# Substitutions in a nanobody against a Knr4/Smi1-like protein

The target, a Knr4/Smi1-like domain-containing protein or one domain of it: MNAVIDGLMLELEQQLEEKVAEDLRDLLDEYKQLEGAAPEQLQLFEAEFGIRLPQDFRSFYNKKNGSGYGFHVLYPGNEGDGEYTPFYLMSLDEMREVKSYFCERDERLDAYYSSEEIQQLDPEIKPYLFHKAWYPFATMAGGSLYLMLDFDPAEPGTSGQIIMYVHDPDFVYYIAPSFTELLRASNRNLRTEIEEVDY

The starting nanobody: EVQLVESGGGLVQPGGSLRLSCAASGRGLGIYDMGWFRQAPGKGRELVASISGFNGRTYYPDSVEGRFTISRDNAKRMVYLQMNSLRAEDTAVYYCAATRGLLRSGSADYWGQGTQVTVSS

Co-folded model of the target and the binder:
Amino acid sequence: MNAVIDGLMLELEQQLEEKVAEDLRDLLDEYKQLEGAAPEQLQLFEAEFGIRLPQDFRSFYNKKNGSGYGFHVLYPGNEGDGEYTPFYLMSLDEMREVKSYFCERDERLDAYYSSEEIQQLDPEIKPYLFHKAWYPFATMAGGSLYLMLDFDPAEPGTSGQIIMYVHDPDFVYYIAPSFTELLRASNRNLRTEIEEVDY
Amino acid sequence: EVQLVESGGGLVQPGGSLRLSCAASGRGLGIYDMGWFRQAPGKGRELVASISGFNGRTYYPDSVEGRFTISRDNAKRMVYLQMNSLRAEDTAVYYCAATRGLLRSGSADYWGQGTQVTVSS
Repeated sequence: MNAVIDGLMLELEQQLEEKVAEDLRDLLDEYKQLEGAAPEQLQLFEAEFGIRLPQDFRSFYNKKNGSGYGFHVLYPGNEGDGEYTPFYLMSLDEMREVKSYFCERDERLDAYYSSEEIQQLDPEIKPYLFHKAWYPFATMAGGSLYLMLDFDPAEPGTSGQIIMYVHDPDFVYYIAPSFTELLRASNRNLRTEIEEVDY
Repeated sequence: EVQLVESGGGLVQPGGSLRLSCAASGRGLGIYDMGWFRQAPGKGRELVASISGFNGRTYYPDSVEGRFTISRDNAKRMVYLQMNSLRAEDTAVYYCAATRGLLRSGSADYWGQGTQVTVSS
């Protein structure tokens, strides 16, 4: 039970109901009727990969197993950015599929970048380009950006922190200390800076 | 396509301050890293500040850390470089740059024409 996540999910649905364009209403209806992953499905996912999903992430996925393919519900970014790339949440099965070919082995940044370039890496992230401890859970159409759970952060970071992989030029960025904080920032952006969801 | 236009350069005494501006036009800039490079005569371009389009964090090399501050006003589509405690070695042409993801020394998707900063008594 996670009252913070429950409240954020209610807010998200209210915002989507208010702002989703008419031609996306079928996707919104499908989202509203999505089922969550059963506790057993979550446990099997954890056992398969030898990880423990953060409790807030589990709480969301217990109610909604992703957001539905292509229905973008996350708008990460800083207050006042004005333009946001939307993301849809992958189901556990989609996460499993992406993990089978993405971040399935370690690749260090120093194989591709100079030490001066690596100094731009956020201090919470260990200097990998791909890391087995990173679990993609959200993406956008075209698959060029992934939000990921990071289970092996650098010292100032927190296990389960949210990072983003950006294809071209292939680099990673710190996004939030938790799924809760990602969702909180996303809901703020949706509420205050997006008049209509239309993509 | 993205266009970048710098302004605010000029002559300043050592220890003085200057604020550079970069006006950006084009779509999709919210996902771009923005930054400032400088190039002194006979030297390569060096990054002096960047601000991430993805998380808003800033980076400075040791040579300017504590003296220079980059900031961004998305509503006005402006990027600024506040330069304090200027030294003669800061004399250079300063370029605004934008790229997706990582800014690289001498390599970015878009460059401005540059603005001259001269620090001289």

The site spans a helical stretch of the target around E117 and Q120, strands carrying V166, F171 and Y173, and loops bearing D81, D122 and E124. Numbering runs sequentially along each chain, without an antibody scheme. All structures and outcomes here are computed, and no binding has been measured.

Each mutant is built on the best design so far, the incumbent, and replaces it only by coming out ahead. Substitutions are always in the nanobody.

## CDR1 and CDR2 at the strands and acidic loop

Problem: Nanobody I31 grazes target T85, and F54 rests against target M164, V166 and Y173. What happens with I31H and F54V together?

Solution: The calculation favors the pair, which becomes the incumbent. H31 brushes target Y84 and T85, while V54 keeps V166 and Y173 but leaves M164. Nanobody R57 settles against target D122, and the backbone hydrogen bonds from nanobody G101 and L102 to Y173 disappear. These contacts do not explain the gain, and this mutant alone cannot credit either substitution.

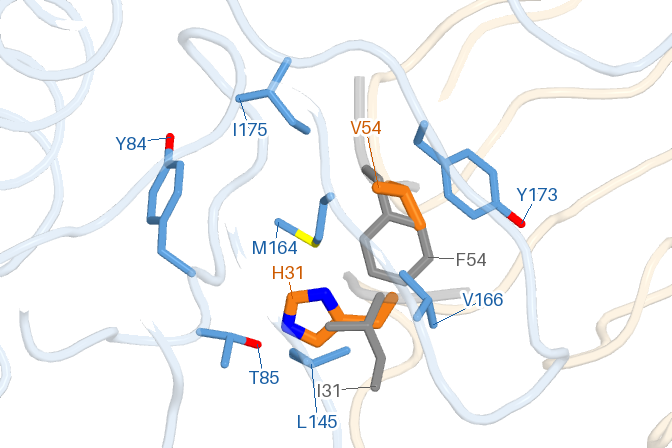
I31H and F54V near target T85, V166 and Y173, with old side chains gray, new ones orange and target residues blue. The close-ups each come from a single predicted structure, whose polar contacts are dashed; some don't hold up in repeat predictions, and the text doesn't count them.

Problem: Nanobody R57 forms salt bridges with target D122 and E124 and lies against Y174. How does R57S fare?

Solution: It is predicted to bind far worse, with no reliable placement on the target. Serine is short and neutral, so it presumably cannot replace arginine between those acids.

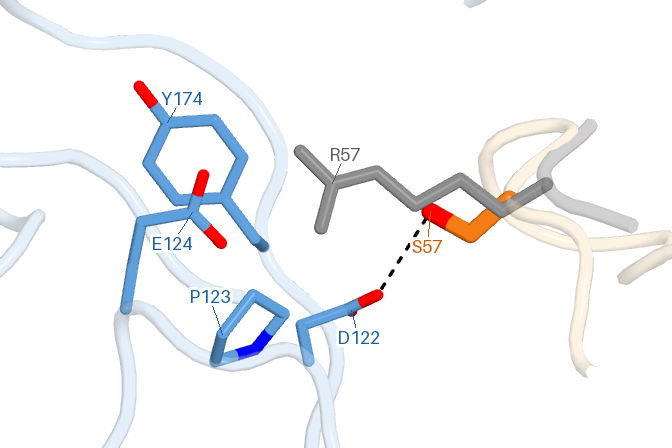
R57S beside target D122, E124 and Y174.

Problem: Nanobody H31 skims target Y84 and T85, and V54 touches target V166 and Y173. What do H31I and V54Y do together?

Solution: The prediction is about level, and the incumbent stays. I31 grazes T85, Y54 adds M164, and nanobody R104 gains a hydrogen bond and packing with target Y113. The substitutions may both be neutral, or they may cancel.

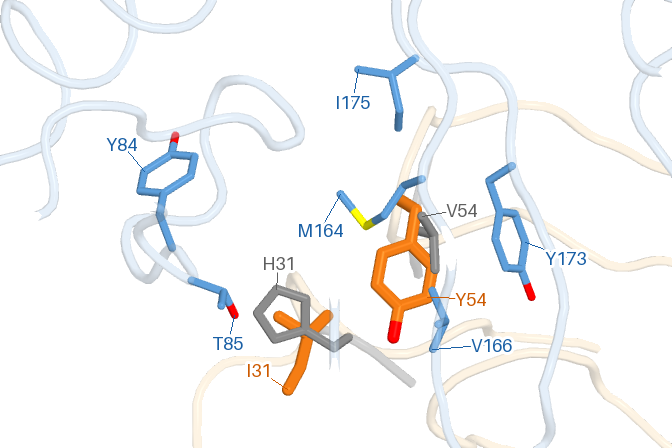
H31I and V54Y near target T85, M164, V166 and Y173.

Problem: Nanobody R57 pairs with target D122 and E124, while R100 only brushes target D168 and P169. What follows from R57K with R100M?

Solution: The mutant comes out far behind in the prediction, and its position on the target is uncertain. Lysine keeps the charge but lacks arginine's broad hydrogen-bonding tip. That may matter, although R100M could also be responsible.

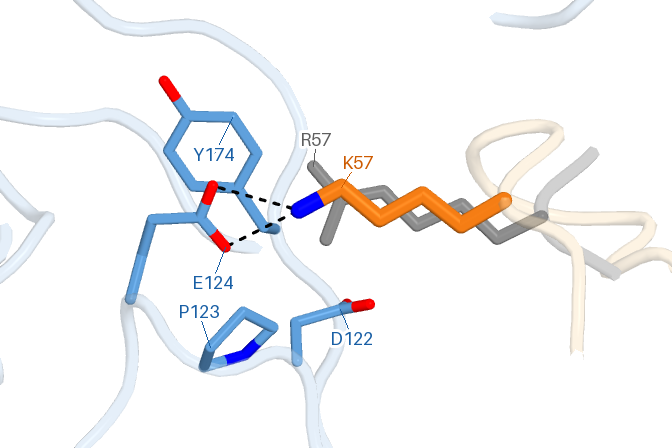
R57K beside target D122, E124 and Y174.

## CDR3 at the helical stretch

Problem: Nanobody L102 nestles among target Y113, E117, Q120, P169 and F171. What is the effect of L102S?

Solution: The calculation disfavors it. S102 hydrogen-bonds to Q120 and touches only that residue, while nanobody R104 gains a bond to the backbone of target Q119. Polar bonds apparently do not repay the loss of nonpolar bulk between aromatic rings.

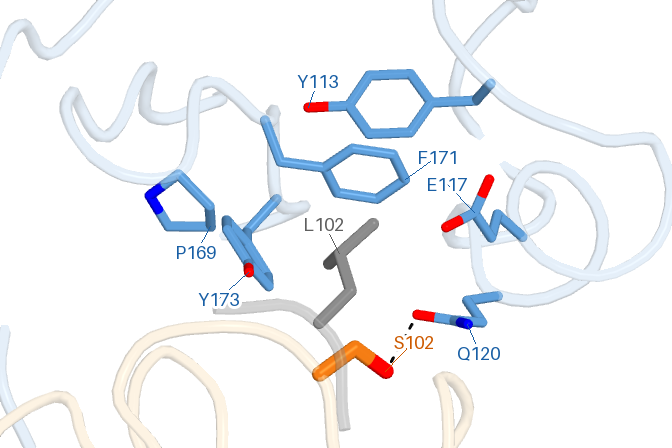
L102S among target Y113, E117, Q120 and F171.

## CDR1 at the edge of the site

Problem: Nanobody G30 makes glancing contact with target E83. Where does G30R land?

Solution: It falls behind in the prediction. R30 merely brushes E83 and Y84, forming no salt bridge despite the nearby acid. The loop may depend on glycine's flexibility.

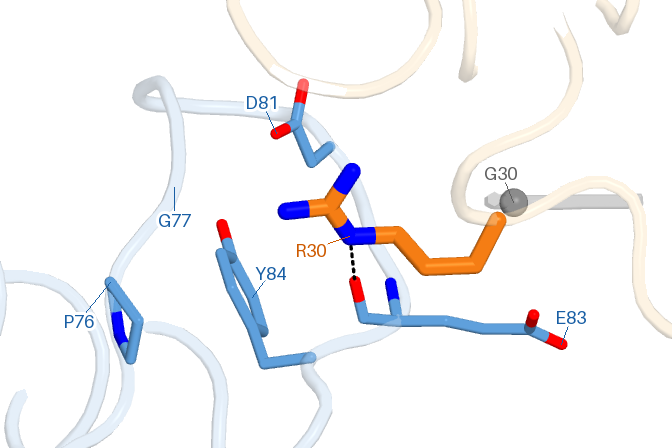
G30R near target D81, E83 and Y84.

Problem: Nanobody H31 still skims target Y84 and T85. What does H31I do by itself?

Solution: This mutant is predicted to bind better and becomes the incumbent. I31 leans on target L145, a natural nonpolar partner. The nanobody's G28 backbone bonds to target E83, and its D33 bonds to and presses against target Y173.

Only F54V now separates the incumbent from the start, so it accounts for the predicted gain. Valine also outdoes the tyrosine tried alongside I31, suggesting that a compact side chain suits position 54.

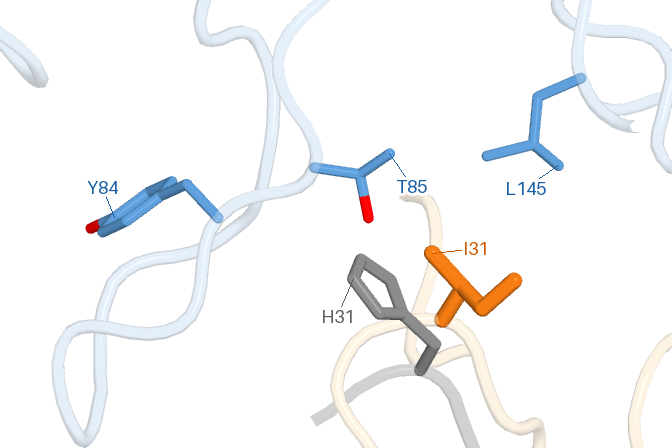
H31I near target Y84, T85 and L145.

## Contacts around target Q120 and Y173

Problem: Nanobody L103 hydrogen-bonds through its backbone to target Q120. How does L103I compare?

Solution: It is disfavored by the calculation. I103 hardly reaches Q120, and the CDR1 contacts from G28 and I31 go, along with D33's hydrogen bond. Branching close to the backbone may shift the loop and alter how the whole nanobody sits.

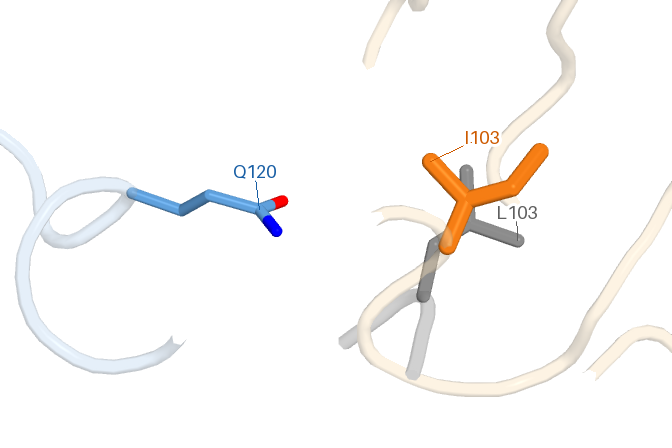
L103I beside target Q120.

Problem: Nanobody D33 lies against target Y173 and hydrogen-bonds to it. What comes of D33F?

Solution: Predicted binding is far worse. F33 touches Y173 but cannot supply the hydrogen bond, and nanobody G28, I31 and S52 lose contacts. The ring probably crowds a spot suited to a small polar group.

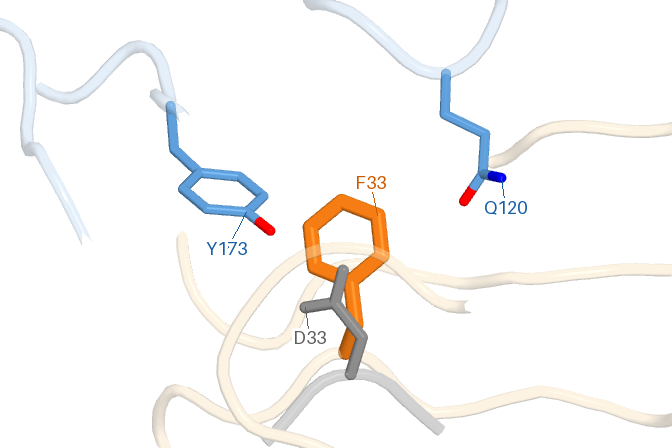
D33F near target Q120 and Y173.

Problem: Nanobody Y59 lies along target Q119 and Q120, hydrogen-bonding to Q119. What about Y59I?

Solution: The calculation strongly disfavors it. I59 retains only Q120, and nanobody G28, I31 and D33 lose interactions. Isoleucine likely lacks the reach and the hydroxyl needed to engage Q119.

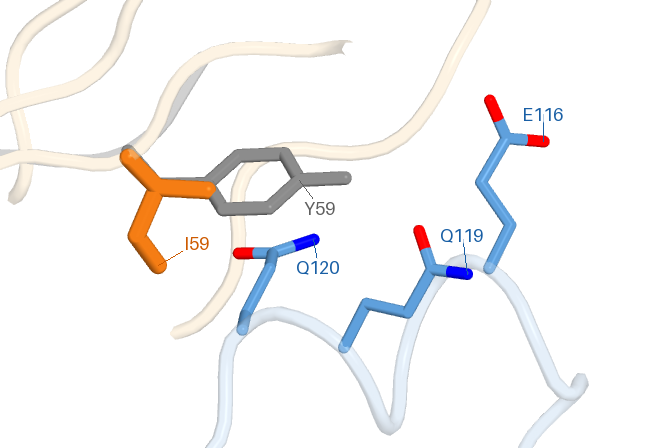
Y59I beside target Q119 and Q120.

## CDR3 beside target E117

Problem: Nanobody R104 forms a salt bridge with target E117, rests against it and Y113, and bonds to the backbone of target Y112. How does R104Y perform?

Solution: It comes out far behind in the prediction. Y104 keeps only packing against E117, while nanobody D33 and S52 lose hold of target Y173. A neutral ring seems a poor replacement for the charge pair.

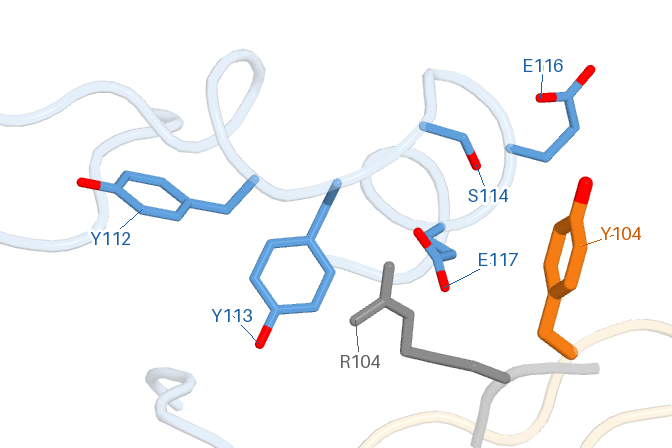
R104Y near target Y112, Y113 and E117.

Problem: With nanobody R104 again engaging target Y112, Y113 and E117, what does R104Q do?

Solution: This too is predicted to bind far worse. Q104 simply rests against E117, and nanobody S52 leaves target Y173. Neither an aromatic nor a flexible polar replacement serves, pointing to arginine's charge and reach.

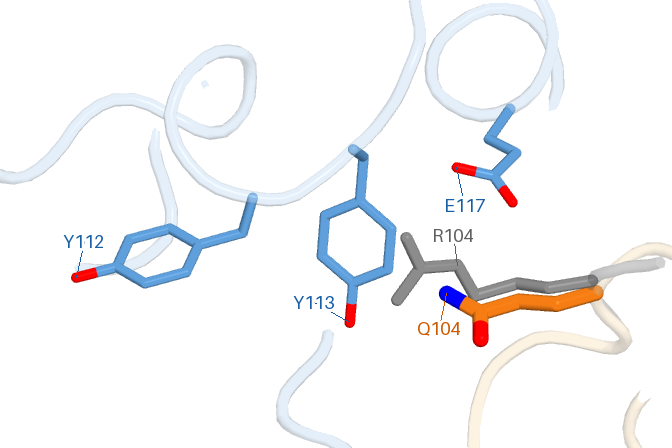
R104Q near target Y112, Y113 and E117.

## The strands and their neighboring loops

Problem: Nanobody S52 sits against target Y173. What is the result of S52N?

Solution: The calculation disfavors it by a wide margin. N52 still touches Y173, while nanobody R100 loses target V166. Space may be tight here, but the contacts do not explain so large a drop.

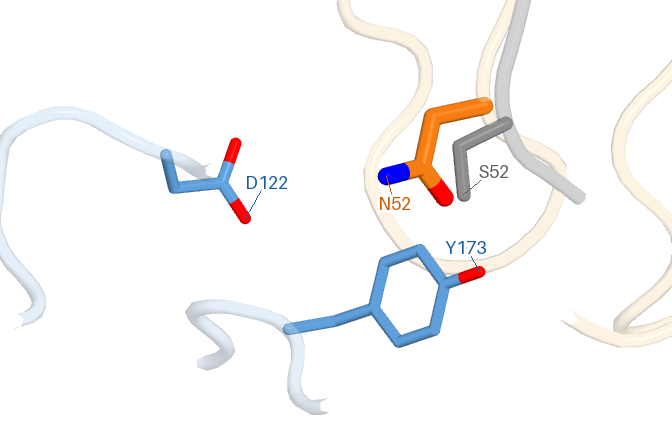
S52N near target D122 and Y173.

Problem: In this incumbent, nanobody R100 lies against target V166 and hydrogen-bonds to target S144 and the H167 backbone. How does R100K fare?

Solution: It trails in the prediction. K100 only skims V166 and H167 through P169, without those hydrogen bonds. Charge alone appears insufficient, as arginine's branched tip can reach partners that lysine misses.

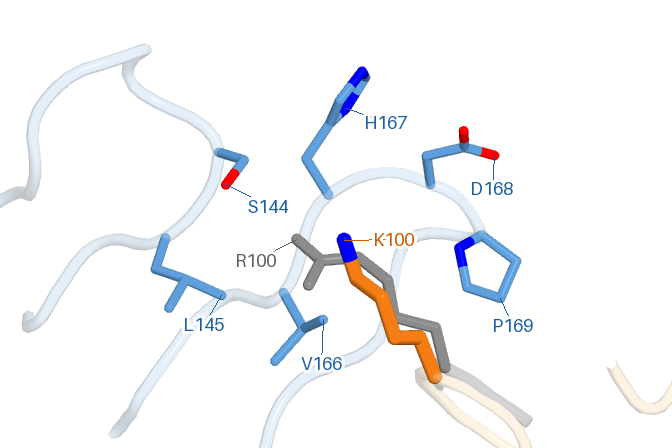
R100K near target S144, V166 and H167.

## The helical stretch and target F171

Problem: Nanobody Y59 covers target Q119 and Q120 and bonds to Q119. What happens with Y59R?

Solution: The mutant is predicted to bind far worse. R59 touches Q120, bonds to its backbone and forms a salt bridge with target D122, while nanobody R27 pairs with target E83. However, Q119 is released, and nanobody I31 and D33 lose their contacts. As with isoleucine, giving up tyrosine's fit along Q119 seems costly, even with new salt bridges.

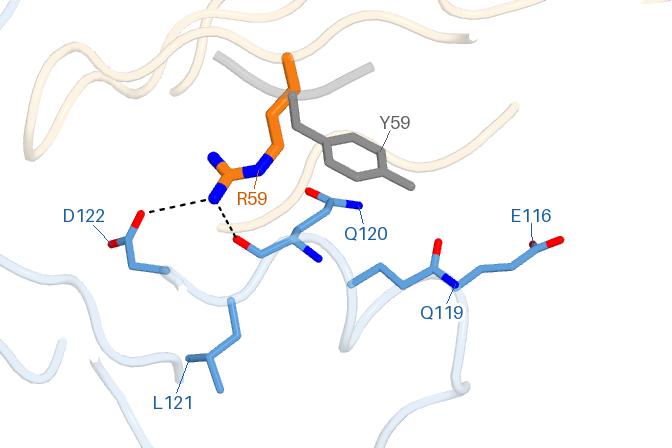
Y59R near target Q119, Q120 and D122.

Problem: The backbone of nanobody G53 bonds to target N78, and L102 sits among target Y113, E117, Q120 and F171. What do G53H and L102A do together?

Solution: They are heavily disfavored by the calculation, which yields no dependable arrangement of the complex. Histidine may crowd CDR2 and alanine may underfill the hollow at F171, but their effects cannot be separated.

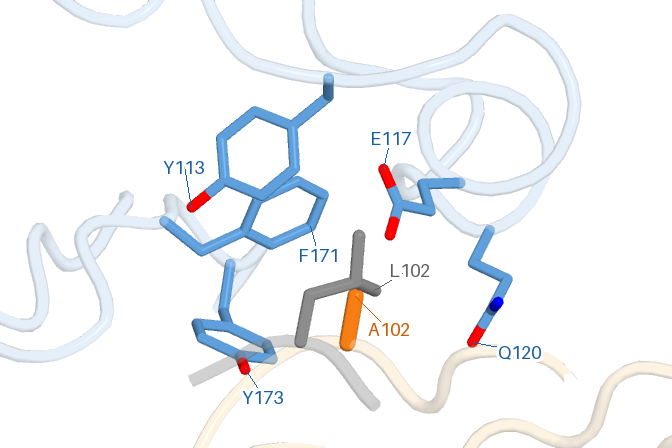
L102A among target Y113, E117, Q120 and F171.

Problem: Nanobody L102 occupies that same hollow, lined by target Y113, E117, Q120 and F171. How does L102I compare?

Solution: It comes out ahead in the prediction and becomes the incumbent. I102 keeps those partners and regains the backbone bond to target Y173 seen at the start, while nanobody R77 forms a salt bridge with target E83. Unlike serine or alanine, isoleucine preserves the nonpolar bulk, and its shape may seat the backbone better.

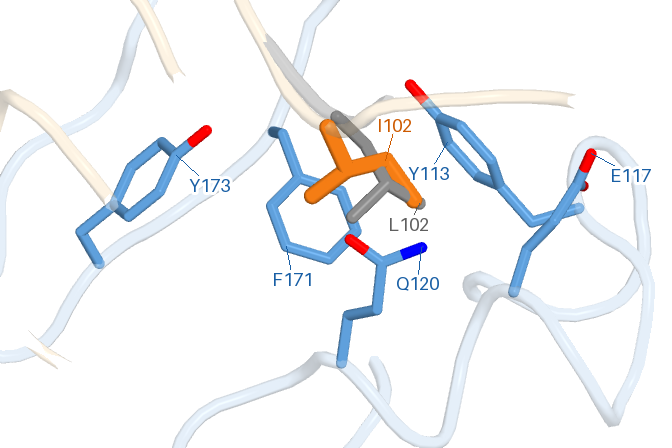
L102I among target Y113, Q120, F171 and Y173.

## What the target asks of a binder

The best design overall carries F54V and L102I. It is predicted to bind far better than the start, with a confidently modelled interface.

Its sequence: EVQLVESGGGLVQPGGSLRLSCAASGRGLGIYDMGWFRQAPGKGRELVASISGVNGRTYYPDSVEGRFTISRDNAKRMVYLQMNSLRAEDTAVYYCAATRGILRSGSADYWGQGTQVTVSS

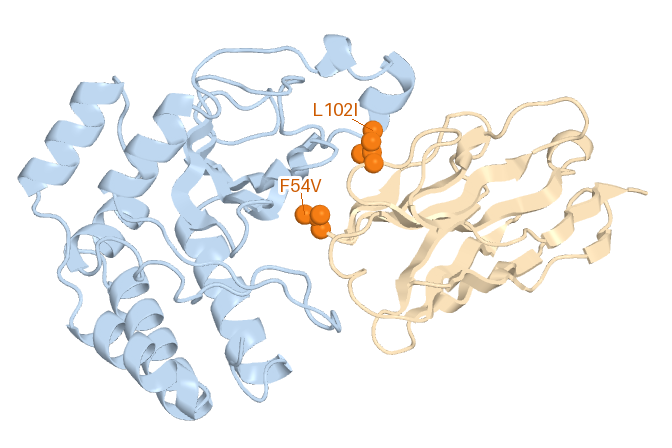
The final complex, with the target pale blue, the nanobody pale orange and side chains that differ from the start as orange spheres.

The predictions favor well-fitted nonpolar side chains on the nanobody: isoleucine at 31 against target L145, valine at 54 against M164 and Y173, and isoleucine at 102 between Y113 and F171. Around target Y173 they also favor small polar residues, the nanobody's D33 and S52.

They favor arginine at 57 for target D122 and E124, at 104 for E117, and at 100 for the backbone around H167. Nanobody Y59 suits target Q119, and L103 keeps its backbone bond to Q120.

The predictions argue against replacing these arginines or Y59, enlarging positions 33 and 52, shrinking 102, or putting isoleucine at 103. They also discourage adding arginine merely because a target acid is near, as at 30 and 59.